# A nanobody against a SnoaL-like domain-containing protein

The target was a SnoaL-like domain-containing protein from Agaricales, possibly a single domain of it.

Target sequence: MSTFTLTEAHVRSLLEPGVEKPGEVCYKTFLPDAPLMQAIDPKLRWVITDAEGECIPGVKAEGVFTLEEWETKVRNPLGACLVAGSLGLRTDKVYISGNVAIVETAGSATQKNGKPYNNKYAWFLTFSPEGKIVEIHEYLNTALLERVYAENRS

Starting nanobody, numbered sequentially rather than by an antibody scheme: EVQLVESGGGLVQPGGSLRLSCAASGRTSSINSTGWFRQAPGQEREFVALISLKDGSLDYSDSAKGRFTISRDNAKNTVYLQMNSLKPEDTGVYFCAAIVIRRTTITYWGQGTQVTVSS

Modelled complex:
Amino acid sequence: MSTFTLTEAHVRSLLEPGVEKPGEVCYKTFLPDAPLMQAIDPKLRWVITDAEGECIPGVKAEGVFTLEEWETKVRNPLGACLVAGSLGLRTDKVYISGNVAIVETAGSATQKNGKPYNNKYAWFLTFSPEGKIVEIHEYLNTALLERVYAENRS
Amino acid sequence: EVQLVESGGGLVQPGGSLRLSCAASGRTSSINSTGWFRQAPGQEREFVALISLKDGSLDYSDSAKGRFTISRDNAKNTVYLQMNSLKPEDTGVYFCAAIVIRRTTITYWGQGTQVTVSS
């Protein structure tokens, strides 16, 4: 019998591989072999901001994505604007409500134009009874993200 | 805090070569990556090359690939940019950058060294 219990320690183990102390910046969180990526259910719904309304035309980071769509339409375009390896994620707060973890995180990086990228996120991570992540609902500073896309076009 | 000093810039003819050096001092053990950016007159600063001091991985801009090589001398806390097959488009001020990641990403900049490629 499998008994998965969602805890802050479990969530930090997914978000902070290899950090010395909880709350330190991690730059390995989204690597393909990272614990977070290994915990994602193949049918993941990744929701950014609005799942039910019309998306604003031209906004890249809004809508409902599969993992592959999130990688190609959100992560990879942002990564093209940033110096490789400079993106770190700081996990500031974790709250547990049943099978949902609510996480406040901060992302920081250097843009390819030399300016800083510093964004803040709220993530709602929904876990299955087996401990897989089945939904990520993400809120962030979209205005900053869209400015980064605009200022780093090749 | 980290201090960076660039050297090796100068005037060179098209097709020539230059080697830039970036010497780091201060809290150098805190540096995650060191790299190079450049800025031509009237243009925004742009990424050229980066070396990770954690795992040695390298990254180059499209314009640098095949012509420039970034390397590191760990014993001297120095990073180099070997620039071959230089073109007039490579003209600009080259800045060394050290990226430190703590609670936020902090980038330390050198003063820059001028590279001019002209006939």
């Amino acid at each position: 019998m499998s008994t998965f219990t969602l805890t802050e320690a479990h969530v930090r183990s997914l978000l902070e591989p290899g950090v010395e102390k909880p709350g330190e910046v991690c730059y390995k969180t989204f690597l393909p072999d990272a614990p977070l990526m290994q915990a994602i259910d193949p049918k993941l719904r990744w929701v950014i901001t609005d799942a039910e309304g019309e998306c604003i035309p031209g906004v890249k980071a809004e809508g409902v994505f599969t993992l592959e769509e999130w990688e190609t339409k959100v992560r990879n375009p942002l990564g093209a604007c940033l110096v490789a390896g400079s993106l770190g994620l700081r996990t500031d707060k974790v709250y547990i409500s049943g099978n949902v973890a609510i996480v406040e995180t901060a992302g920081s990086a250097t843009q390819k134009n030399g300016k800083p990228y510093n964004n803040k996120y709220a993530w709602f991570l929904t876990f299955s009874p087996e401990g897989k992540i089945v939904e990520i609902h993400e809120y962030l500073n979209t205005a900053l993200l869209e400015r980064v896309y605009a200022e780093n076009r090749s | 805090e980290v201090q960076l000093v660039e050297s090796g810039g100068g005037l060179v003819q098209p097709g020539g070569s230059l080697r830039l050096s970036c010497a780091a001092s201060g809290r150098t053990s805190s540096i995650n990556s060191t790299g190079w950016f450049r800025q031509a007159p009237g243009q925004e600063r742009e990424f050229v090359a980066l070396i990770s001091l954690k795992d040695g991985s390298l990254d180059y801009s499209d314009s640098a690939k095949g012509r420039f090589t970034i390397s590191r001398d760990n014993a001297k806390n120095t990073v180099y940019l070997q620039m071959n097959s230089l073109k007039p488009e490579d003209t600009g001020v080259y800045f060394c950058a050290a990226i430190v990641i703590r609670r936020t990403t902090i980038t330390y900049w050198g003063q820059g060294t001028q590279v001019t490629v002209s006939s």

All structures and binding outcomes described here were predicted by computation, and none came from an assay.

## CDR3 and the target strand around T110

The first mutant carried T107->K in the nanobody's CDR3, and predicted affinity fell. The threonine had formed a hydrogen bond with target T110, whereas the lysine mutant could not be placed reliably on the target. A long, charged side chain was probably a poor substitute for a short hydroxyl-bearing one. The starting design remained the baseline, the best design so far.

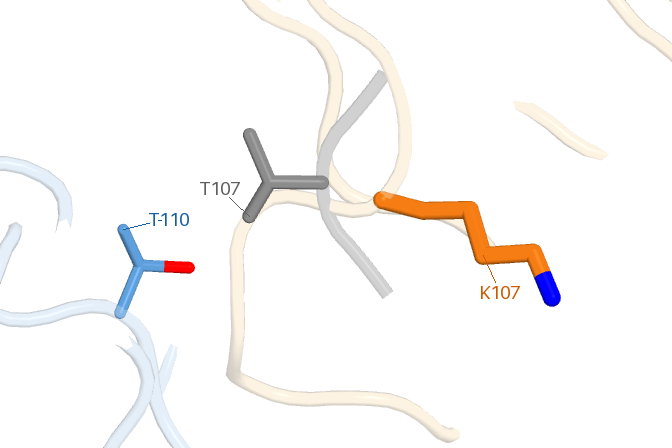
T107->K beside target T110, overlaid on the earlier design's pose, with the old side chain in gray, the new one in orange and the target in blue. These views use one predicted model apiece and draw its polar contacts as dashes; the text follows the consensus of the predictions, so the two can differ.

Predicted affinity also fell with the pair T105->V and T107->Q. Binder T105 had rested against target S108 and A109, hydrogen bonding to both. Valine kept the shape of threonine without its hydroxyl, and glutamine moved the polar group at position 107 farther out. Either could have disturbed these short-range bonds, but the mutant's binding mode was uncertain and the effects could not be separated.

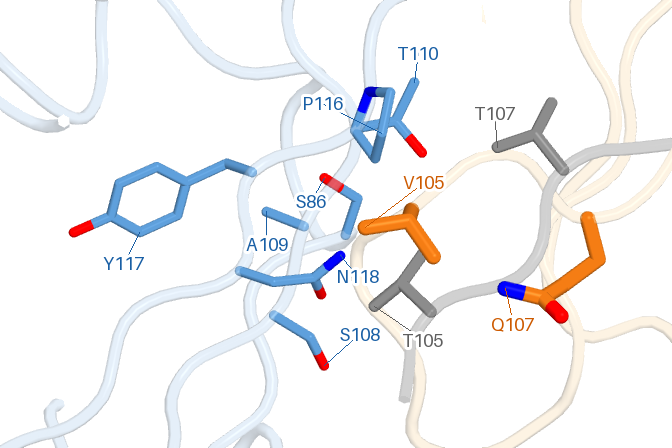
T105->V and T107->Q on the earlier design's pose, near target S86, S108, A109 and T110.

## CDR3 and the target loops around V25 and S86

The replacement I101->R, earlier in CDR3, lowered predicted affinity. The isoleucine had lain against target S86, and no dependable complex emerged with arginine. In this background, trading a compact hydrophobic group for a flexible cation was unfavorable, although the contacts did not show why.

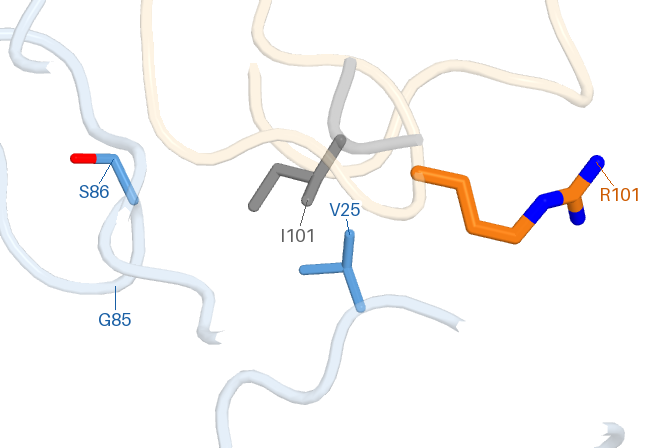
I101->R superimposed on the earlier design's pose, with target V25, G85 and S86.

With R102->Q at the next position, predicted affinity rose. Both arginine and glutamine only grazed target V25, so direct contacts did not account for the gain. Removing a positive charge beside binder R103 may have eased repulsion within the loop. This mutant became the baseline.

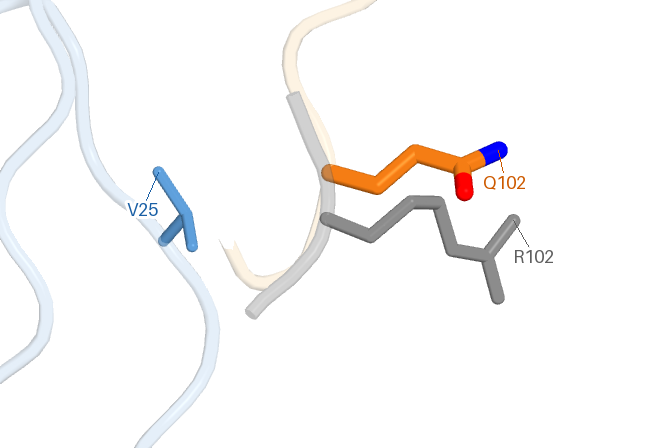
R102->Q next to target V25.

Combining L53->W in CDR2 with I101->R in CDR3 made predicted affinity fall sharply. Binder L53 had made no persistent contact, while I101 had leaned on target V25 and S86. The mutant had no well-defined position on the target, leaving it unclear whether the bulky tryptophan, the arginine or both were responsible.

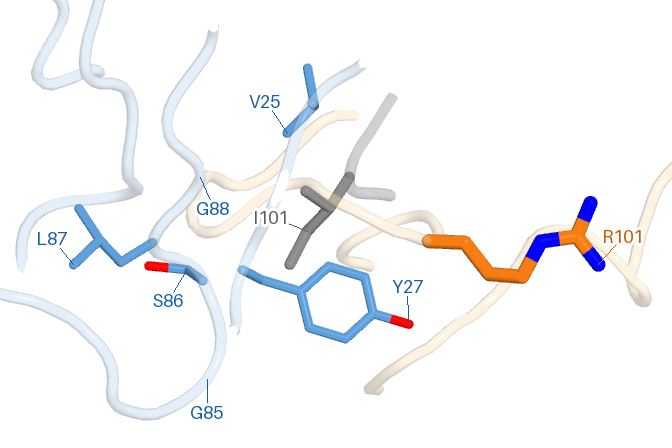
I101->R laid onto the earlier design's pose, among target V25, Y27, G85 and S86.

The next mutant paired I101->R with I106->T, and predicted affinity rose. Position 101 exchanged its contacts with target V25 and S86 for packing against target Y27, whose aromatic ring could suit the flat guanidinium group of arginine. Neither residue at position 106 engaged the target consistently, and binder T105 lost a hydrogen bond to target S108.

Because arginine had featured in two earlier losses, its value seemed to depend on context, perhaps on how Q102 and T106 shaped the loop. Both new replacements passed into the baseline.

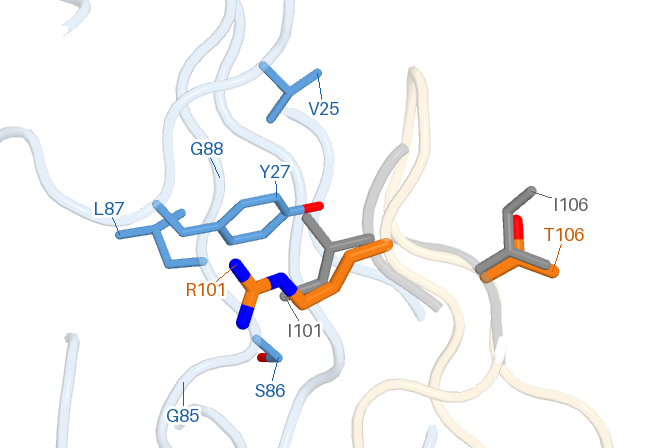
I101->R and I106->T, with target V25, Y27 and the stretch from G85 to G88.

A steep fall in predicted affinity followed R101->I together with T104->S. Binder R101 had been in contact with target Y27, while T104 had only brushed target R90 and S108. The mutant's placement was unreliable. Losing the contact with tyrosine was a plausible cause, though this pair alone could not establish it.

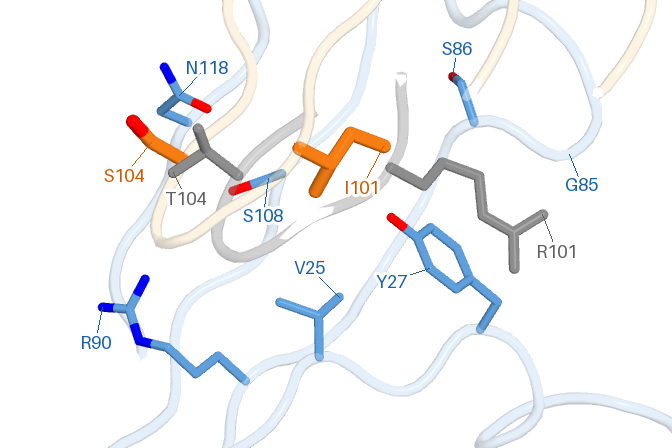
R101->I and T104->S near target V25, Y27, S86, R90 and S108.

On its own, T104->S left predicted affinity essentially unchanged. The serine made glancing contact with target V25, Y27 and S108, as peripheral as the threonine before it, and binder T105 gained packing against target S86. The baseline kept T104. This tolerance pointed to R101->I as the main cause of the preceding loss.

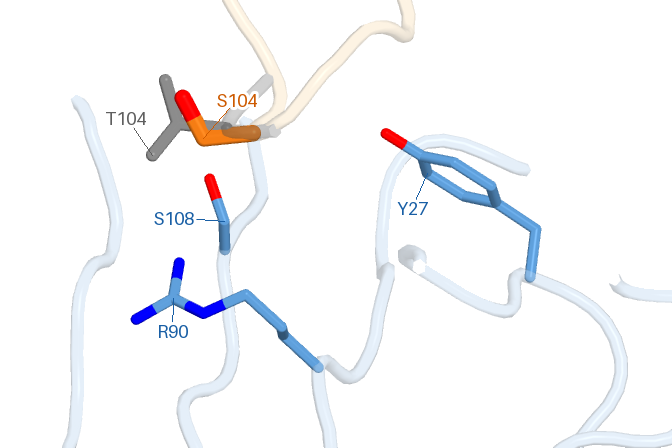
T104->S with target Y27, R90 and S108.

## CDR3 at target S108 and CDR2 at target A84

When T105->S was made alone, predicted affinity dropped markedly. In the baseline, T105 had hydrogen bonded to target Y27 and to the backbone of target S86 and S108, while fitting against S108 and A109. Serine retained only the bond to Y27 and the packing on S108. Since the two side chains differed by just a methyl group, that group probably both filled space and held the hydroxyl toward the target backbone.

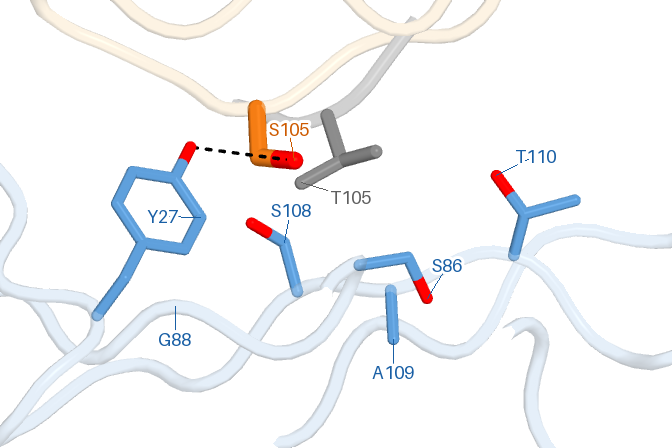
T105->S among target Y27, S86, S108 and A109.

In CDR2, D59->G brought a large fall in predicted affinity. The aspartate had sat against target A84, and the glycine mutant yielded no trustworthy arrangement of the two proteins. Removing the side chain would have taken away that contact and may also have loosened the local backbone.

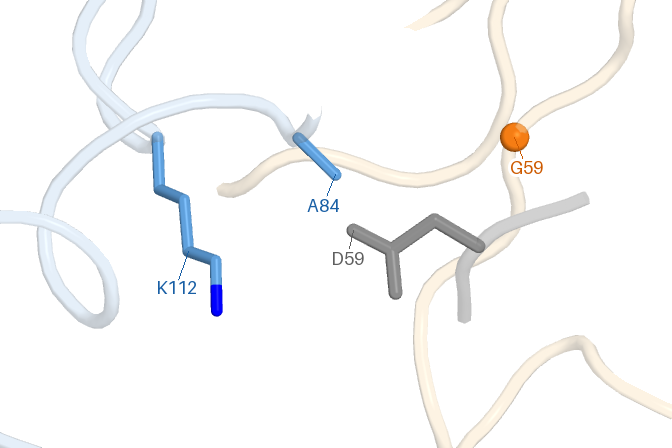
D59->G with target A84 and K112.

Back in CDR3, predicted affinity fell heavily with T105->I. Isoleucine preserved the branching of threonine but was larger and had no hydroxyl to offer target Y27 or the nearby backbone. No convincing complex was obtained. Taken with the serine mutant, this suggested that the site required both the shape and the polarity of threonine.

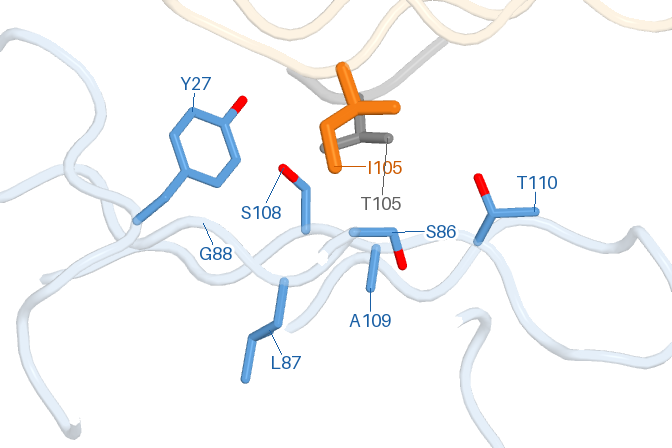
T105->I surrounded by target Y27, S86, S108, A109 and T110.

## The CDR3 tip near target R90 and Y27

The replacements R103->E and T104->S together raised predicted affinity. Binder R103 had lain against target R90 and bonded to it through its own backbone, at the price of bringing like charges close. Glutamate merely skimmed target V25 and R90, and position 104 stayed peripheral. Elsewhere, binder I99 gained packing against target T110, as did binder T105 against target S86.

T104->S alone had been neutral on the same baseline, so R103->E was the likely source of the gain. With no new salt bridge at that position, relief of repulsion was the simpler explanation. Both replacements were carried forward.

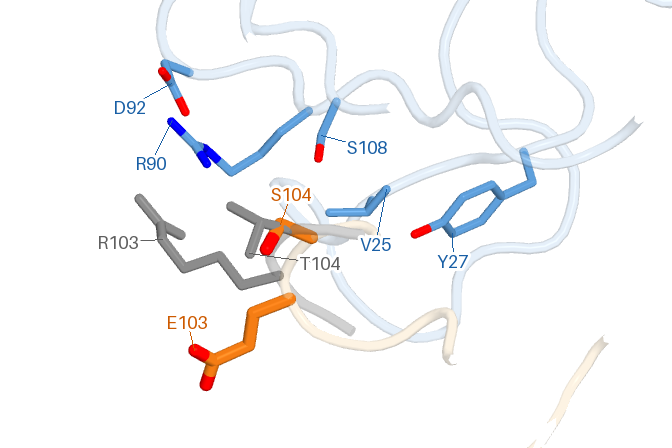
R103->E and T104->S beside target V25, Y27, R90, D92 and S108.

Predicted affinity held about level after S104->G. In place of serine's light contacts, the glycine backbone formed a hydrogen bond with target Y27. Binder T105 also gained a backbone bond to Y27 but lost its packing on target S108. The new bonds may have been offset by that loss or by added flexibility, and the baseline retained serine.

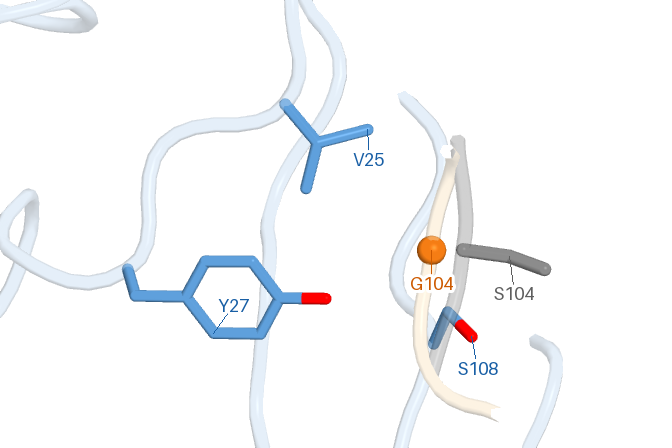
S104->G near target V25, Y27 and S108.

## The target surface from V83 to S86 and S108 to T110

The CDR3 mutant T107->D showed a pronounced fall in predicted affinity. Threonine had still been hydrogen bonded to target T110, and the aspartate mutant could not be positioned with confidence. Aspartate was similar in size but charged and ordinarily unable to donate a side-chain hydrogen bond. As lysine had also been unfavorable, the site appeared to prefer a small, neutral polar group to either charge.

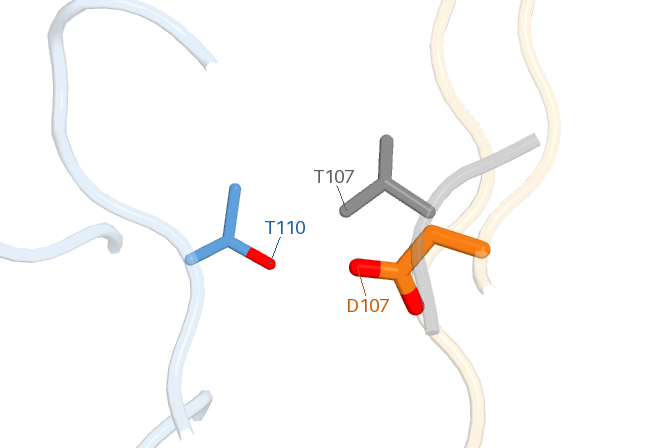
T107->D beside target T110, overlaid on the earlier design's pose.

Joining L50->V in CDR2 to T105->S in CDR3 lowered predicted affinity greatly. Leucine had spanned target V83 and A84, but the shorter valine reached only V83. Serine lost the hydrogen bonds of T105 and made only faint contact with target Y27, S86 and S108, while binder I99 no longer rested on target T110. Because T105->S had been costly by itself, the share due to valine was unknown.

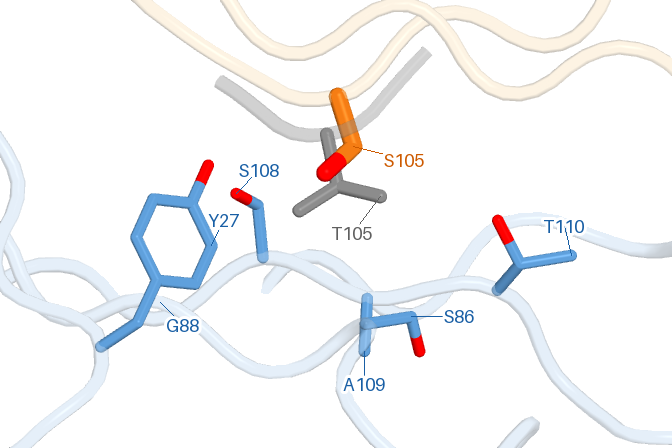
T105->S with target Y27, S86, S108, A109 and T110.

With S104->T and T105->S, which swapped the order of two CDR3 neighbors, predicted affinity again fell far. Binder T104 stayed at the fringe of the interface. S105 kept hydrogen bonds with target S86 and S108, but lacked threonine's packing and its bond to target Y27, and binder I99 shifted from target T110 to S86. A threonine next door evidently could not stand in for the one at position 105.

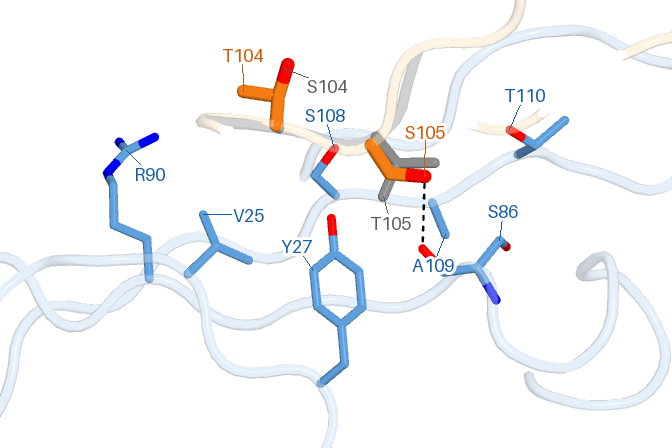
S104->T and T105->S among target Y27, S86, R90, S108 and A109.

The pair E103->W and T105->L produced a large drop in predicted affinity. Binder E103 had scarcely met the target, whereas T105 had linked target Y27, S86 and S108. The mutant's binding mode was unresolved. Loss of the threonine fitted the earlier pattern, although the bulk of tryptophan could also have contributed. The baseline stood.

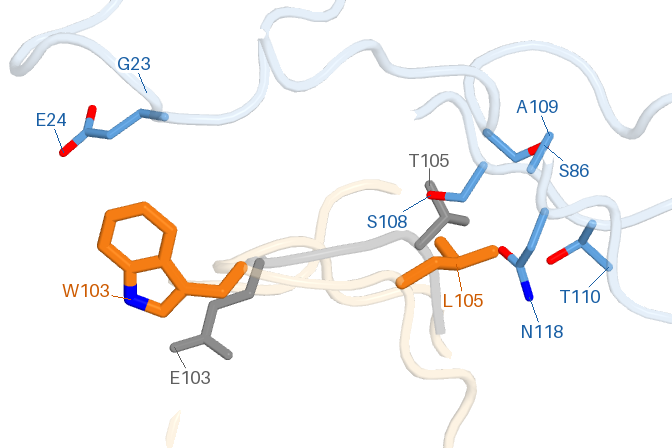
E103->W and T105->L near target G23, E24, S86, S108 and A109.

## The interface as a whole

The best design carried I101->R, R102->Q, R103->E, T104->S and I106->T, all in CDR3. Its predicted affinity was far above that of the starting nanobody, and its interface was modelled with moderate confidence.

Final sequence: EVQLVESGGGLVQPGGSLRLSCAASGRTSSINSTGWFRQAPGQEREFVALISLKDGSLDYSDSAKGRFTISRDNAKNTVYLQMNSLKPEDTGVYFCAAIVRQESTTTYWGQGTQVTVSS

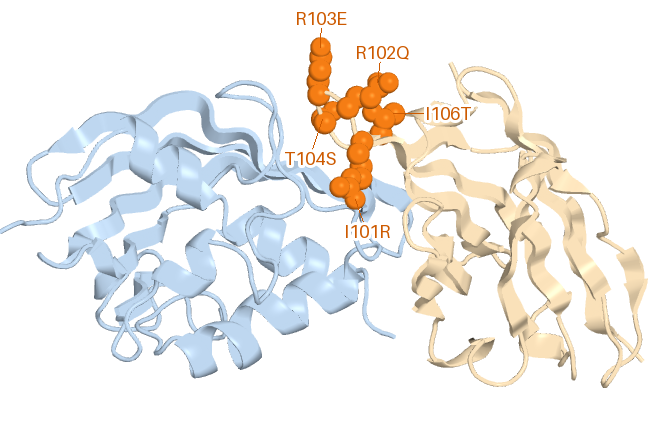
The final complex, with the target in pale blue, the nanobody in pale orange and the side chains that differ from the start as orange spheres.

Above all, the predictions favored threonine at binder position 105, where a small, branched side chain with a hydroxyl could both pack and hydrogen bond among target Y27, S86, S108 and A109. They also favored threonine at 107, facing target T110, and aspartate over glycine at 59, against target A84.

Along the rest of CDR3, they favored arginine at 101 against target Y27, though only in designs that also had Q102 and T106. Glutamine at 102 and glutamate at 103 were preferred to arginine, the latter close to target R90. Position 104 tolerated threonine, serine or glycine.

Hydrophobic binder residues supplied further modelled contacts: L50 with target V83 and A84, I99 with target T110, and framework F37, F47 and W109 around target K112 and G114. Framework E44 formed a salt bridge with target K115. None of these was varied alone, so their individual importance remained open.

The changes to avoid, according to the predictions, were smaller or purely hydrophobic residues at 105, a charge at 107, removal of the side chain at 59, and a positive charge at 103 facing target R90.